# Editing an antibody Fv against a bacterial HPr protein

The starting design was an antibody Fv with this sequence: VH: EVKLVESGGGLVQPGGSRKLSCAASGFTVSKYIMAWVRQAPGKGPEWVAFIYPNENDAYYADTVTGRFTISRENAKNTLYLEMSSLRSEDTAMYYCARRPKRTANGIEESYWGQGTSVTVSS VL: DVVMTQTPLSLPVSLGDQASISCRSSQSLLSSSGINRLHWYLQKPGQSPKLLIYKASNRESGVPDRFSGSGSGTDFTLKISRVEAEDLGVYFCSQDRYYPLTFGGGTKLEIK

Its target was a bacterial HPr family phosphocarrier protein: MECEVTVTILNRLGLHARPACRFAQKASEFNADVWLVKDGKRVDGKNILEILTFACPCGSILKVVADGIDADRAVTDLRTLVENRFGELD

Folding the sequences together gives this model.
């Protein structure tokens, strides 16, 4: 099963090392494969170093794509993580 | 070394209850998707239930929904399967399993225990 | 549910033979990213199933290179280039793209 959602980076500092780590850790809780997609590029959503190659400042729009048995739950939970600014206050 | 050791099987009357345990060593149970898988004699395996890291969320096969509960006890590094309203078709070998997770080398690893037998017969 | 159909159900061989086992799924297991969520297990007599091949063609750690997986979408094949005694048992394909996870009915590899 393949699922996707579009998300906007809302935290002030963007997708820097701490949010990338939190995203990869959360993605790794799921059996599904997880990808981040921006501007035709795709990176492994479970790999912190690959996520950091995306250079996503605040306001960036990207897709979370998941494929596997829990893909719907993966995109839902990962969207929530992004929308909550990865737990950052600003 | 990763090890998974199941216990708690045996003979049970229809309508009865049984609690299976899986003692895990070599890894932290709460960091992985853990599962129970059963295999009836002469048949292929069937995934029974999964439990997710950090939120205790679980998925169940339709064949066991409402009758079985997967849980874990982090202090003991142990996975459980509580079974109620048992039927003859629940007769199987029950395996504890750790779902595949990518290693640092990109390899996916999966581990199963040796199983504990549950026989539902009057 | 995704139905996994294996052929043959029983495969008698002599040691040293090549063996080929087929698995067909009722739905495509190929993702848009090019990943086939099809896996192969071997269950030796008296043992639990063990993962051999994951995502159609990747050997699990410790699996000899005489095992190879191929195929995509709905049709998959496991080949053993030279069967050894330790390879005997029941082979299962499985999918984890769709809930519920399903296994094939098995192919018993046995001595002629």
């Amino acid at each position: 099963m393949e699922c996707e959602v579009t998300v906007t980076i809302l935290n002030r500092l963007g997708l820097h090392a701490r949010p990338a780590c939190r995203f990869a850790q959360k993605a790794s809780e799921f059996n599904a494969d997880v990808w981040l997609v921006k501007d035709g590029k795709r990176v492994d959503g479970k790999n912190i170093l690959e996520i950091l190659t995306f250079a996503c400042p605040c306001g960036s729009i990207l897709k979370v794509v998941a494929d596997g048995i829990d893909a719907d739950r993966a995109v839902t939970d990962l969207r929530t993580l992004v929308e909550n600014r990865f737990g950052e206050l600003d | 070394e990763v090890k998974l050791v199941e216990s708690g099987g045996g003979l049970v009357q229809p309508g009865g209850s049984r609690k299976l345990s899986c003692a895990a060593s070599g890894f932290t149970v709460s960091k992985y998707i853990m599962a129970w898988v059963r295999q009836a004699p002469g048949k292929g395996p069937e995934w029974v239930a999964f439990i997710y890291p950090n939120e205790n969320d679980a998925y169940y096969a339709d064949t066991v929904t409402g009758r079985f509960t997967i849980s874990r006890e982090n202090a003991k590094n142990t996975l459980y399967l509580e079974m109620s309203s048992l039927r003859s078709e629940d007769t199987a070998m029950y395996y504890c399993a750790r779902r595949p997770k990518r290693t640092a080398n990109g390899i996916e690893e999966s581990y199963w225990g040796q199983g504990t037998s549950v026989t539902v017969s009057s | 549910d995704v139905v996994m159909t294996q052929t043959p159900l029983s495969l008698p061989v002599s040691l040293g033979d090549q063996a080929s086992i087929s698995c067909r799924s009722s739905q495509s297991l190929l993702s848009s990213s090019g990943i086939n969520r099809l896996h192969w297990y071997l269950q030796k007599p008296g043992q639990s199933p063990k993962l051999l091949i994951y995502k159609a063609s990747n050997r699990e750690s410790g699996v000899p290179d005489r095992f190879s997986g191929s195929g995509s979408g709905t049709d998959f094949t496991l080949k053993i280039s030279r069967v050894e005694a330790e390879d005997l048992g029941v082979y299962f394909c499985s999918q984890d793209r769709y809930y519920p996870l399903t296994f094939g009915g098995g192919t018993k590899l046995e001595i002629k």

All structures and outcomes here were computed by predicting the complex and assessing its interface, not measured. Binder residues are marked HC (heavy chain) or LC (light chain) and numbered sequentially along each chain; unmarked residues are the target's.

The light chain lay across acidic target strands, with LC Arg37 and LC Lys55 paired with Asp33, and LC Arg97 with Asp67. HC Phe50 and LC Leu101 met the loop residue Ile69, while HC Ile33 and HC Tyr52 both rested against Phe30. This design was the first baseline, and a candidate replaced the baseline only by improving on it.

Candidate 1 carried LC p.Ser33Arg/p.Arg37Ile in CDR-L1. LC Ser33 had touched and hydrogen-bonded to Trp35, while LC Arg37 paired with Asp33, bonded to the Asn31 backbone and lay against Gly68. The modelled interaction became far weaker, with no reliable placement. Losing the salt bridge may have contributed, but neither edit was tested alone.

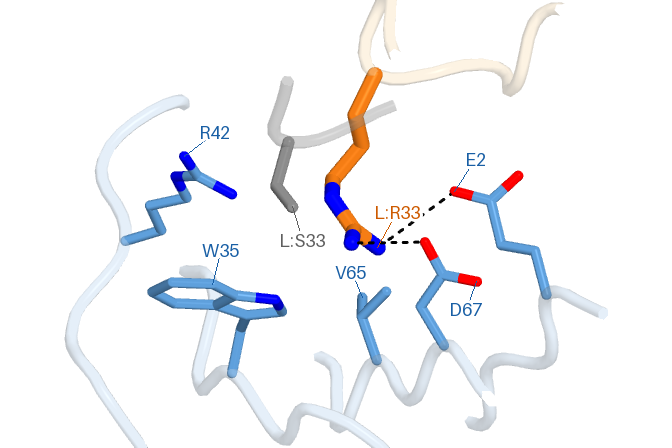
LC p.Ser33Arg near target Trp35, Arg42 and Asp67, with the old side chain gray, the new one orange and target residues blue. Each close-up shows one of several predicted models, with close polar atoms joined by dashes; the discussion ignores those that don't recur across predictions.

Candidate 2, LC p.Leu101Tyr, changed the CDR-L3 leucine resting against Ile69. This greatly weakened the modelled interaction and left the pose uncertain. A larger, more polar ring probably fitted this aliphatic contact poorly.

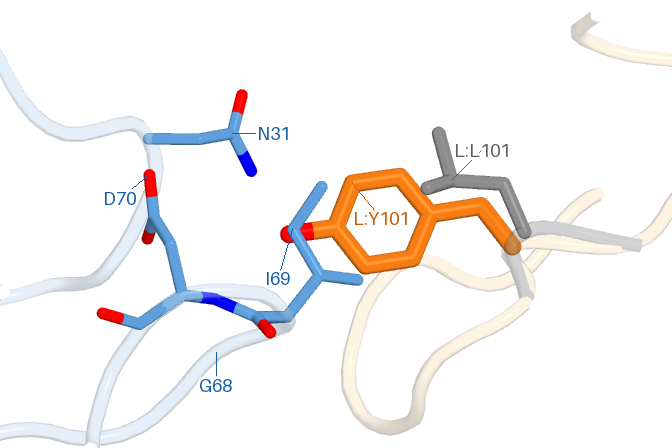
LC p.Leu101Tyr laid onto the earlier pose, near target Asn31, Ile69 and Asp70.

Candidate 3, LC p.Arg37Phe, replaced the arginine contacting Asn31, Asp33 and Gly68. The modelled interaction got weaker, and no dependable pose emerged. Phenylalanine's side chain offers neither charge nor hydrogen bonds, which this acidic site likely needed.

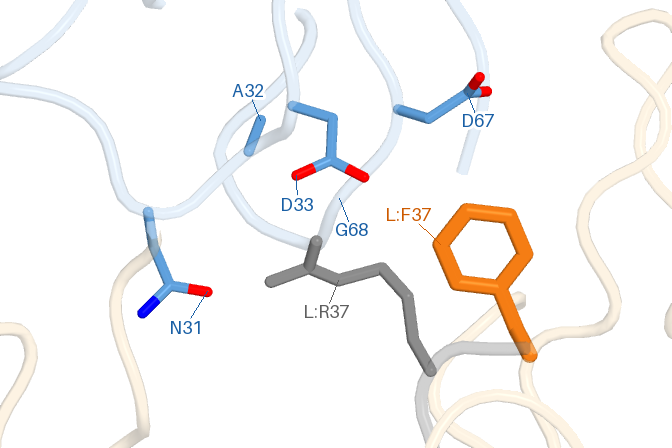
LC p.Arg37Phe near target Asn31, Asp33 and Gly68.

Candidate 4, LC p.Ile35Phe, enlarged a CDR-L1 residue that only grazed Asp33. The result was a weaker modelled interaction. The new ring did settle against Trp35, so the contacts did not explain the loss.

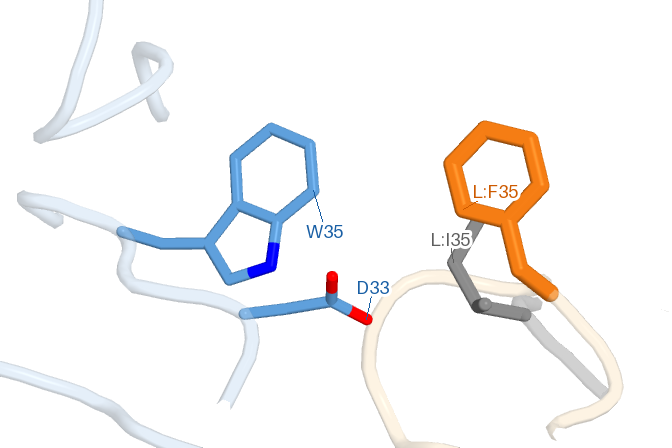
LC p.Ile35Phe beside target Asp33 and Trp35.

Candidate 5, LC p.Ser31Phe, altered the CDR-L1 serine lying against Asp67. The modelled interaction weakened sharply, and the binder could not be placed with confidence. A bulky hydrophobic ring was probably a poor neighbour for the carboxylate.

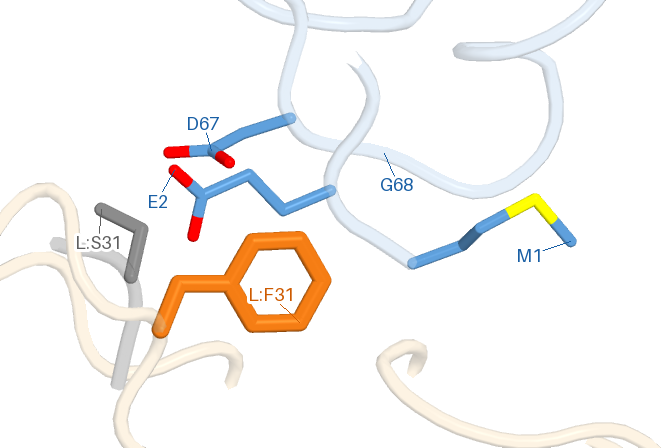
LC p.Ser31Phe near target Glu2 and Asp67.

Candidate 6, HC p.Ile33Ser, shortened the CDR-H1 side chain touching Phe30 and Asn31. The modelled interaction came out weaker, without a trustworthy pose. Serine presumably supplied too little nonpolar surface to cover this loop.

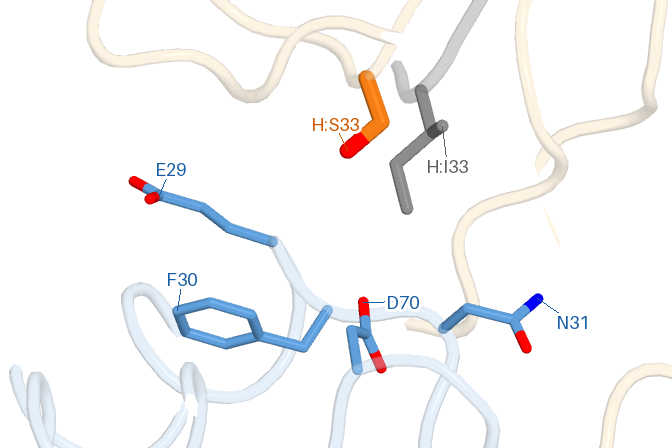
HC p.Ile33Ser near target Phe30 and Asn31.

Candidate 7, HC p.Pro100His, changed a CDR-H3 proline with no consistent target contact. The modelled interaction was essentially unchanged, and the edit was not kept. Histidine merely brushed Asn31, apparently too lightly to matter.

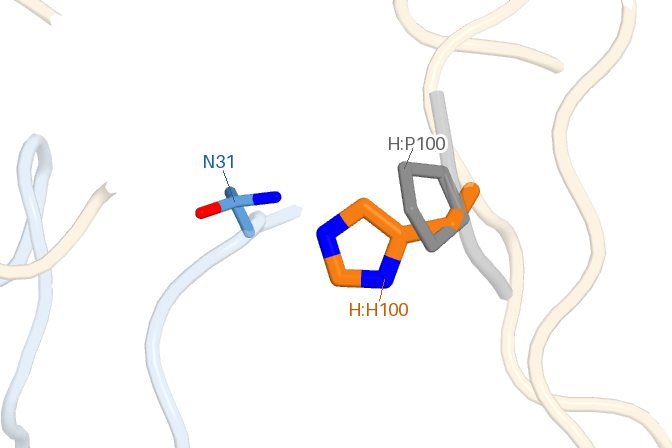
HC p.Pro100His beside target Asn31.

Candidate 8, HC p.Ile33Arg, put a long, charged residue where isoleucine met Phe30 and Asn31. A much weaker modelled interaction followed, with the pose unresolved. Together with the serine result, this suggested a preference for a compact hydrophobic side chain.

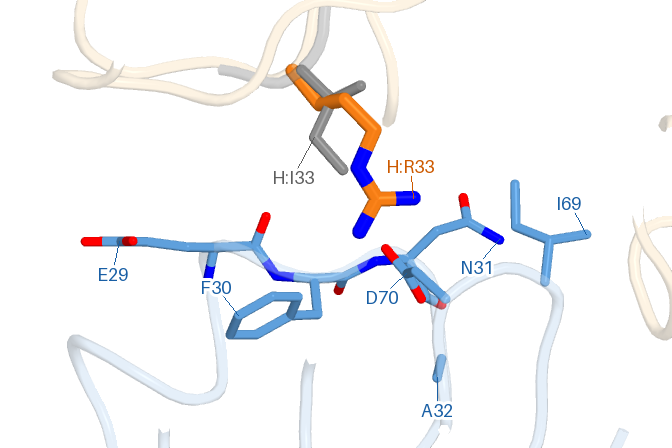
HC p.Ile33Arg laid onto the earlier pose, near target Phe30, Asn31 and Ile69.

Candidate 9, LC p.Arg37Tyr, again replaced the arginine that reached Asn31, Asp33 and Gly68. The modelled interaction weakened, and the placement was uncertain. Tyrosine can donate a hydrogen bond, but that apparently could not substitute for a positive charge.

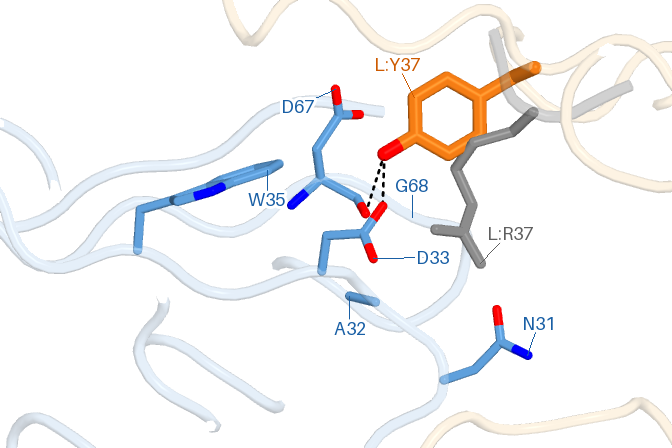
LC p.Arg37Tyr near target Asn31, Asp33 and Asp67.

Candidate 10, LC p.Ser33Thr/p.Arg37Leu, changed both the serine bonded to Trp35 and the arginine paired with Asp33. The modelled interaction was far weaker and gave no reliable pose. Threonine's share was unknown, but every candidate lacking LC Arg37 had fared worse, consistent with a need for its charge.

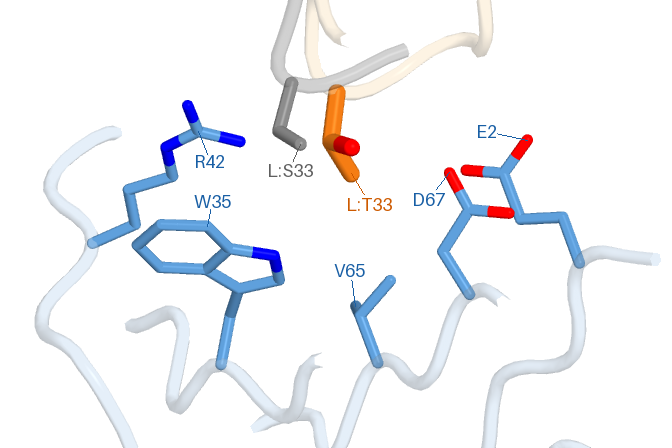
LC p.Ser33Thr near target Trp35, Arg42 and Asp67.

Candidate 11, HC p.Tyr52Trp, enlarged the CDR-H2 ring that touched Phe30, Asp70 and Arg73 and hydrogen-bonded to Asp70. The modelled interaction became far stronger, making this the baseline. Tryptophan lay against Asp70 and Arg73 without that hydrogen bond, and the pose shifted. HC Ile33 traded Phe30 for Ile69 and Asp70, and the HC Pro100 backbone bonded to Asn31, while LC Ser31 lost its packing with Asp67 and LC Arg37 its bond to Asn31. The broader ring probably favored a better seating of the whole Fv.

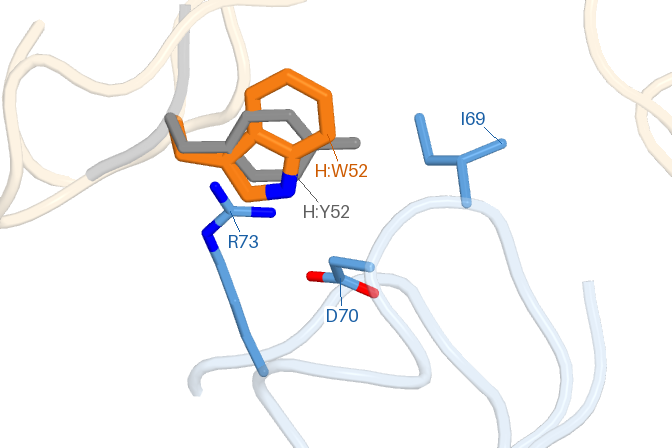
HC p.Tyr52Trp near target Ile69, Asp70 and Arg73, with the old binder laid onto the new pose.

Candidate 12, HC p.Tyr32His, changed a CDR-H1 residue with no lasting target contact. The modelled interaction grew stronger, and the edit joined the baseline. Histidine made no regular contact either, so direct contacts did not explain the gain.

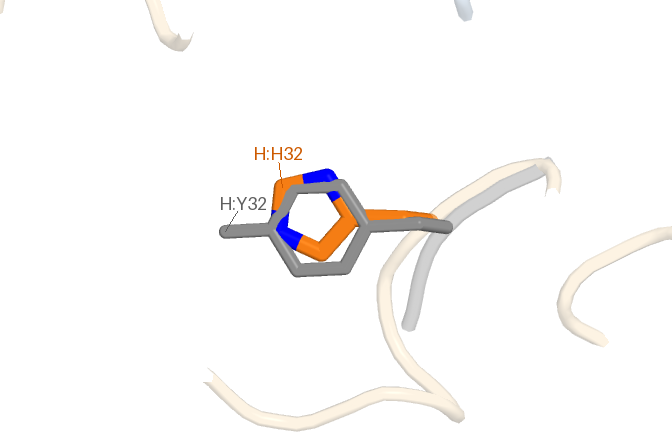
HC p.Tyr32His, with no target residue close enough to draw.

Candidate 13 combined HC p.Arg99Phe/LC p.Ser33Gly. In this baseline, HC Arg99 in CDR-H3 leaned on Ile69, while LC Ser33 touched Trp35 and Asp67, hydrogen-bonding to Asp67 and, through its backbone, to Arg42. The modelled interaction got much weaker. Phenylalanine still met Ile69, but glycine only skimmed Glu2 and Arg42. Also lost were HC Asp57's packing with Arg73, HC Arg102's salt bridge to Asp33 and HC Ala104's backbone bond to Ser28. Either edit could have caused this wider loosening.

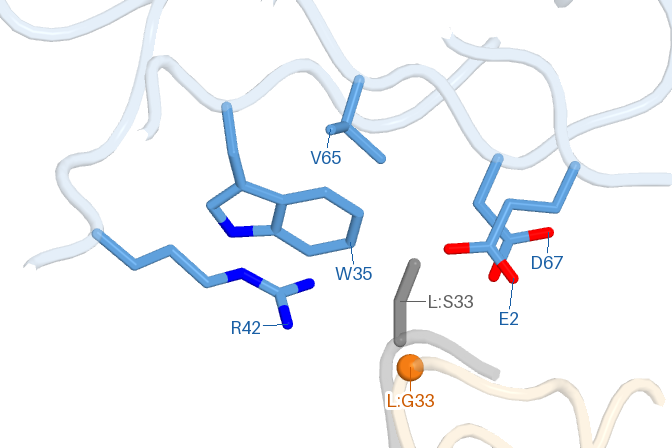
LC p.Ser33Gly near target Glu2, Trp35, Arg42 and Asp67.

Candidate 14, HC p.Trp52Tyr, restored tyrosine where tryptophan now rested on Arg73. This weakened the modelled interaction greatly. Tyrosine regained Phe30 and its bond to Asp70, and the pose shifted. Several starting contacts returned, while HC Ile33 left Ile69 and Asp70, and HC Arg99 left Ile69. The reversal supported the idea that this ring governed how the Fv sat.

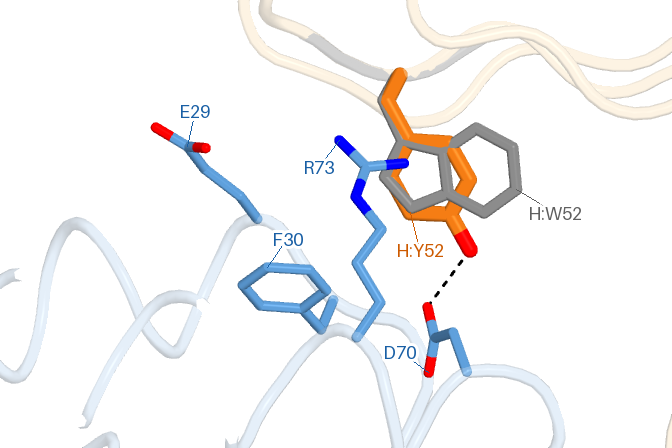
HC p.Trp52Tyr near target Phe30, Asp70 and Arg73, with the old binder laid onto the new pose.

Candidate 15, HC p.Ala104Glu, added charge at a CDR-H3 position whose backbone bonded to Ser28. The modelled interaction turned far weaker. That bond survived, but HC Arg102 came close to the similarly charged Lys46, and HC Asp57 lost its packing with Arg73. Glutamate may have disturbed the loop's charge arrangement.

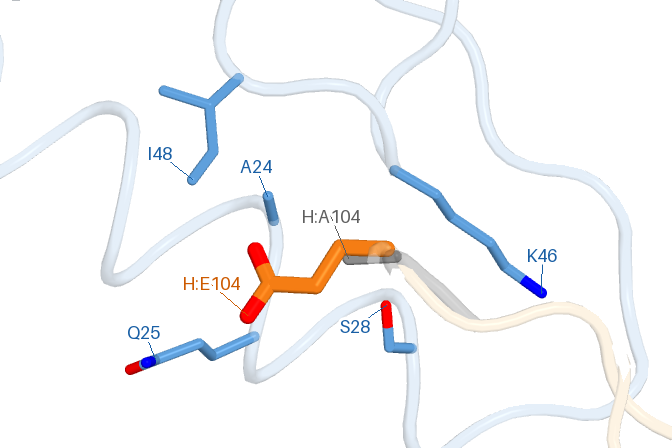
HC p.Ala104Glu near target Ala24, Ser28 and Lys46.

Candidate 16, LC p.Ser31Ala, removed the hydroxyl from a serine now touching Glu2 and hydrogen-bonded to Asp67. The modelled interaction was weaker. Alanine kept the Glu2 contact but not the bond, and LC Arg37 lost its salt bridge to Asp67 and its bond to that residue's backbone. Given the earlier phenylalanine result, this site seemed to need both small size and polarity.

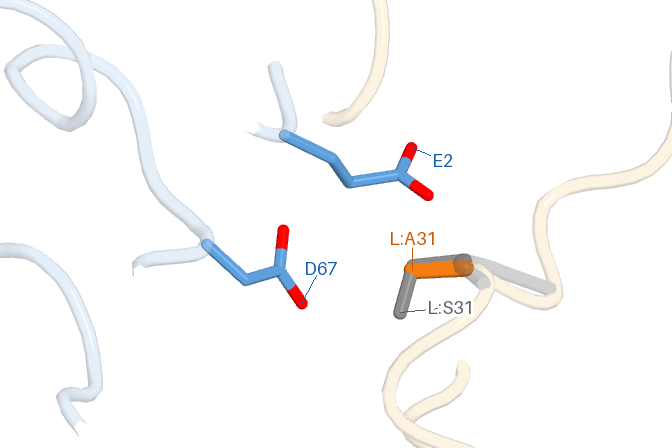
LC p.Ser31Ala beside target Glu2 and Asp67.

Candidate 17 carried HC p.Pro53Ala/p.Ala104Phe. HC Pro53 in CDR-H2 no longer had a stable target contact, and HC Ala104 bonded to Ser28 through its backbone. The modelled interaction strengthened, and both edits were kept. HC Phe104 retained that bond and covered the helix residues Ala24 and Gln25, while HC Ala53 grazed Glu29 and HC Glu55 gained packing against Arg73. The added helix coverage plausibly helped, though neither edit was isolated.

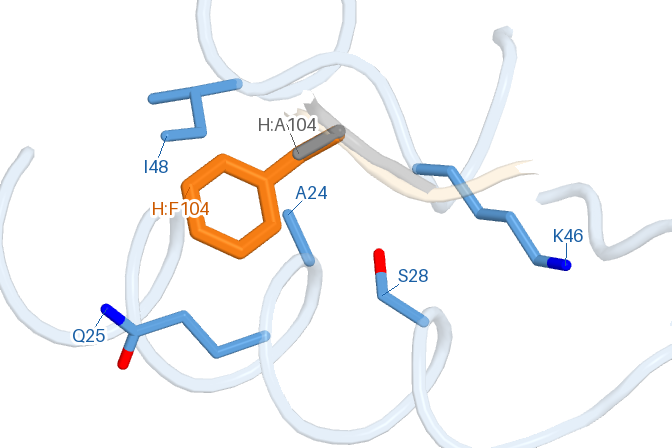
HC p.Ala104Phe near target Ala24, Gln25 and Ser28.

The best design carried HC p.Tyr32His/p.Tyr52Trp/p.Pro53Ala/p.Ala104Phe and had a confidently predicted interface, with a far stronger modelled interaction than the start. Its sequence was: VH: EVKLVESGGGLVQPGGSRKLSCAASGFTVSKHIMAWVRQAPGKGPEWVAFIWANENDAYYADTVTGRFTISRENAKNTLYLEMSSLRSEDTAMYYCARRPKRTFNGIEESYWGQGTSVTVSS VL: DVVMTQTPLSLPVSLGDQASISCRSSQSLLSSSGINRLHWYLQKPGQSPKLLIYKASNRESGVPDRFSGSGSGTDFTLKISRVEAEDLGVYFCSQDRYYPLTFGGGTKLEIK

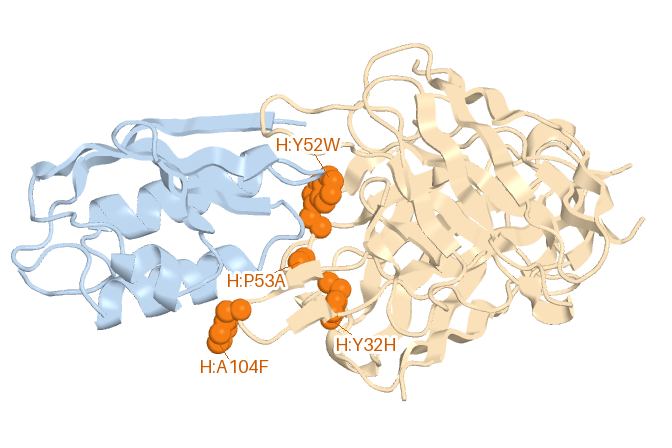
The whole final complex, with the target pale blue, the binder pale orange and side chains differing from the start as orange spheres.

Against this target, the predictions favored positive and small polar side chains facing the acidic strands: LC Arg37 at Asp33 and Asp67, LC Lys55 at Asp33, HC Arg102 at Asp33 and Asp44, and LC Ser31 at Asp67. Around Ile69, Asp70 and Arg73, they favored the broad ring of HC Trp52 supported by aliphatic HC Ile33 and LC Leu101. They also preferred HC His32, for unclear reasons, and the pairing of HC Ala53 with HC Phe104, whose ring met the target helix. They disfavored neutral replacements for LC Arg37, nonpolar ones for LC Ser31, polar or charged ones for HC Ile33, aromatic ones for LC Ile35 or LC Leu101, and glutamate at HC position 104.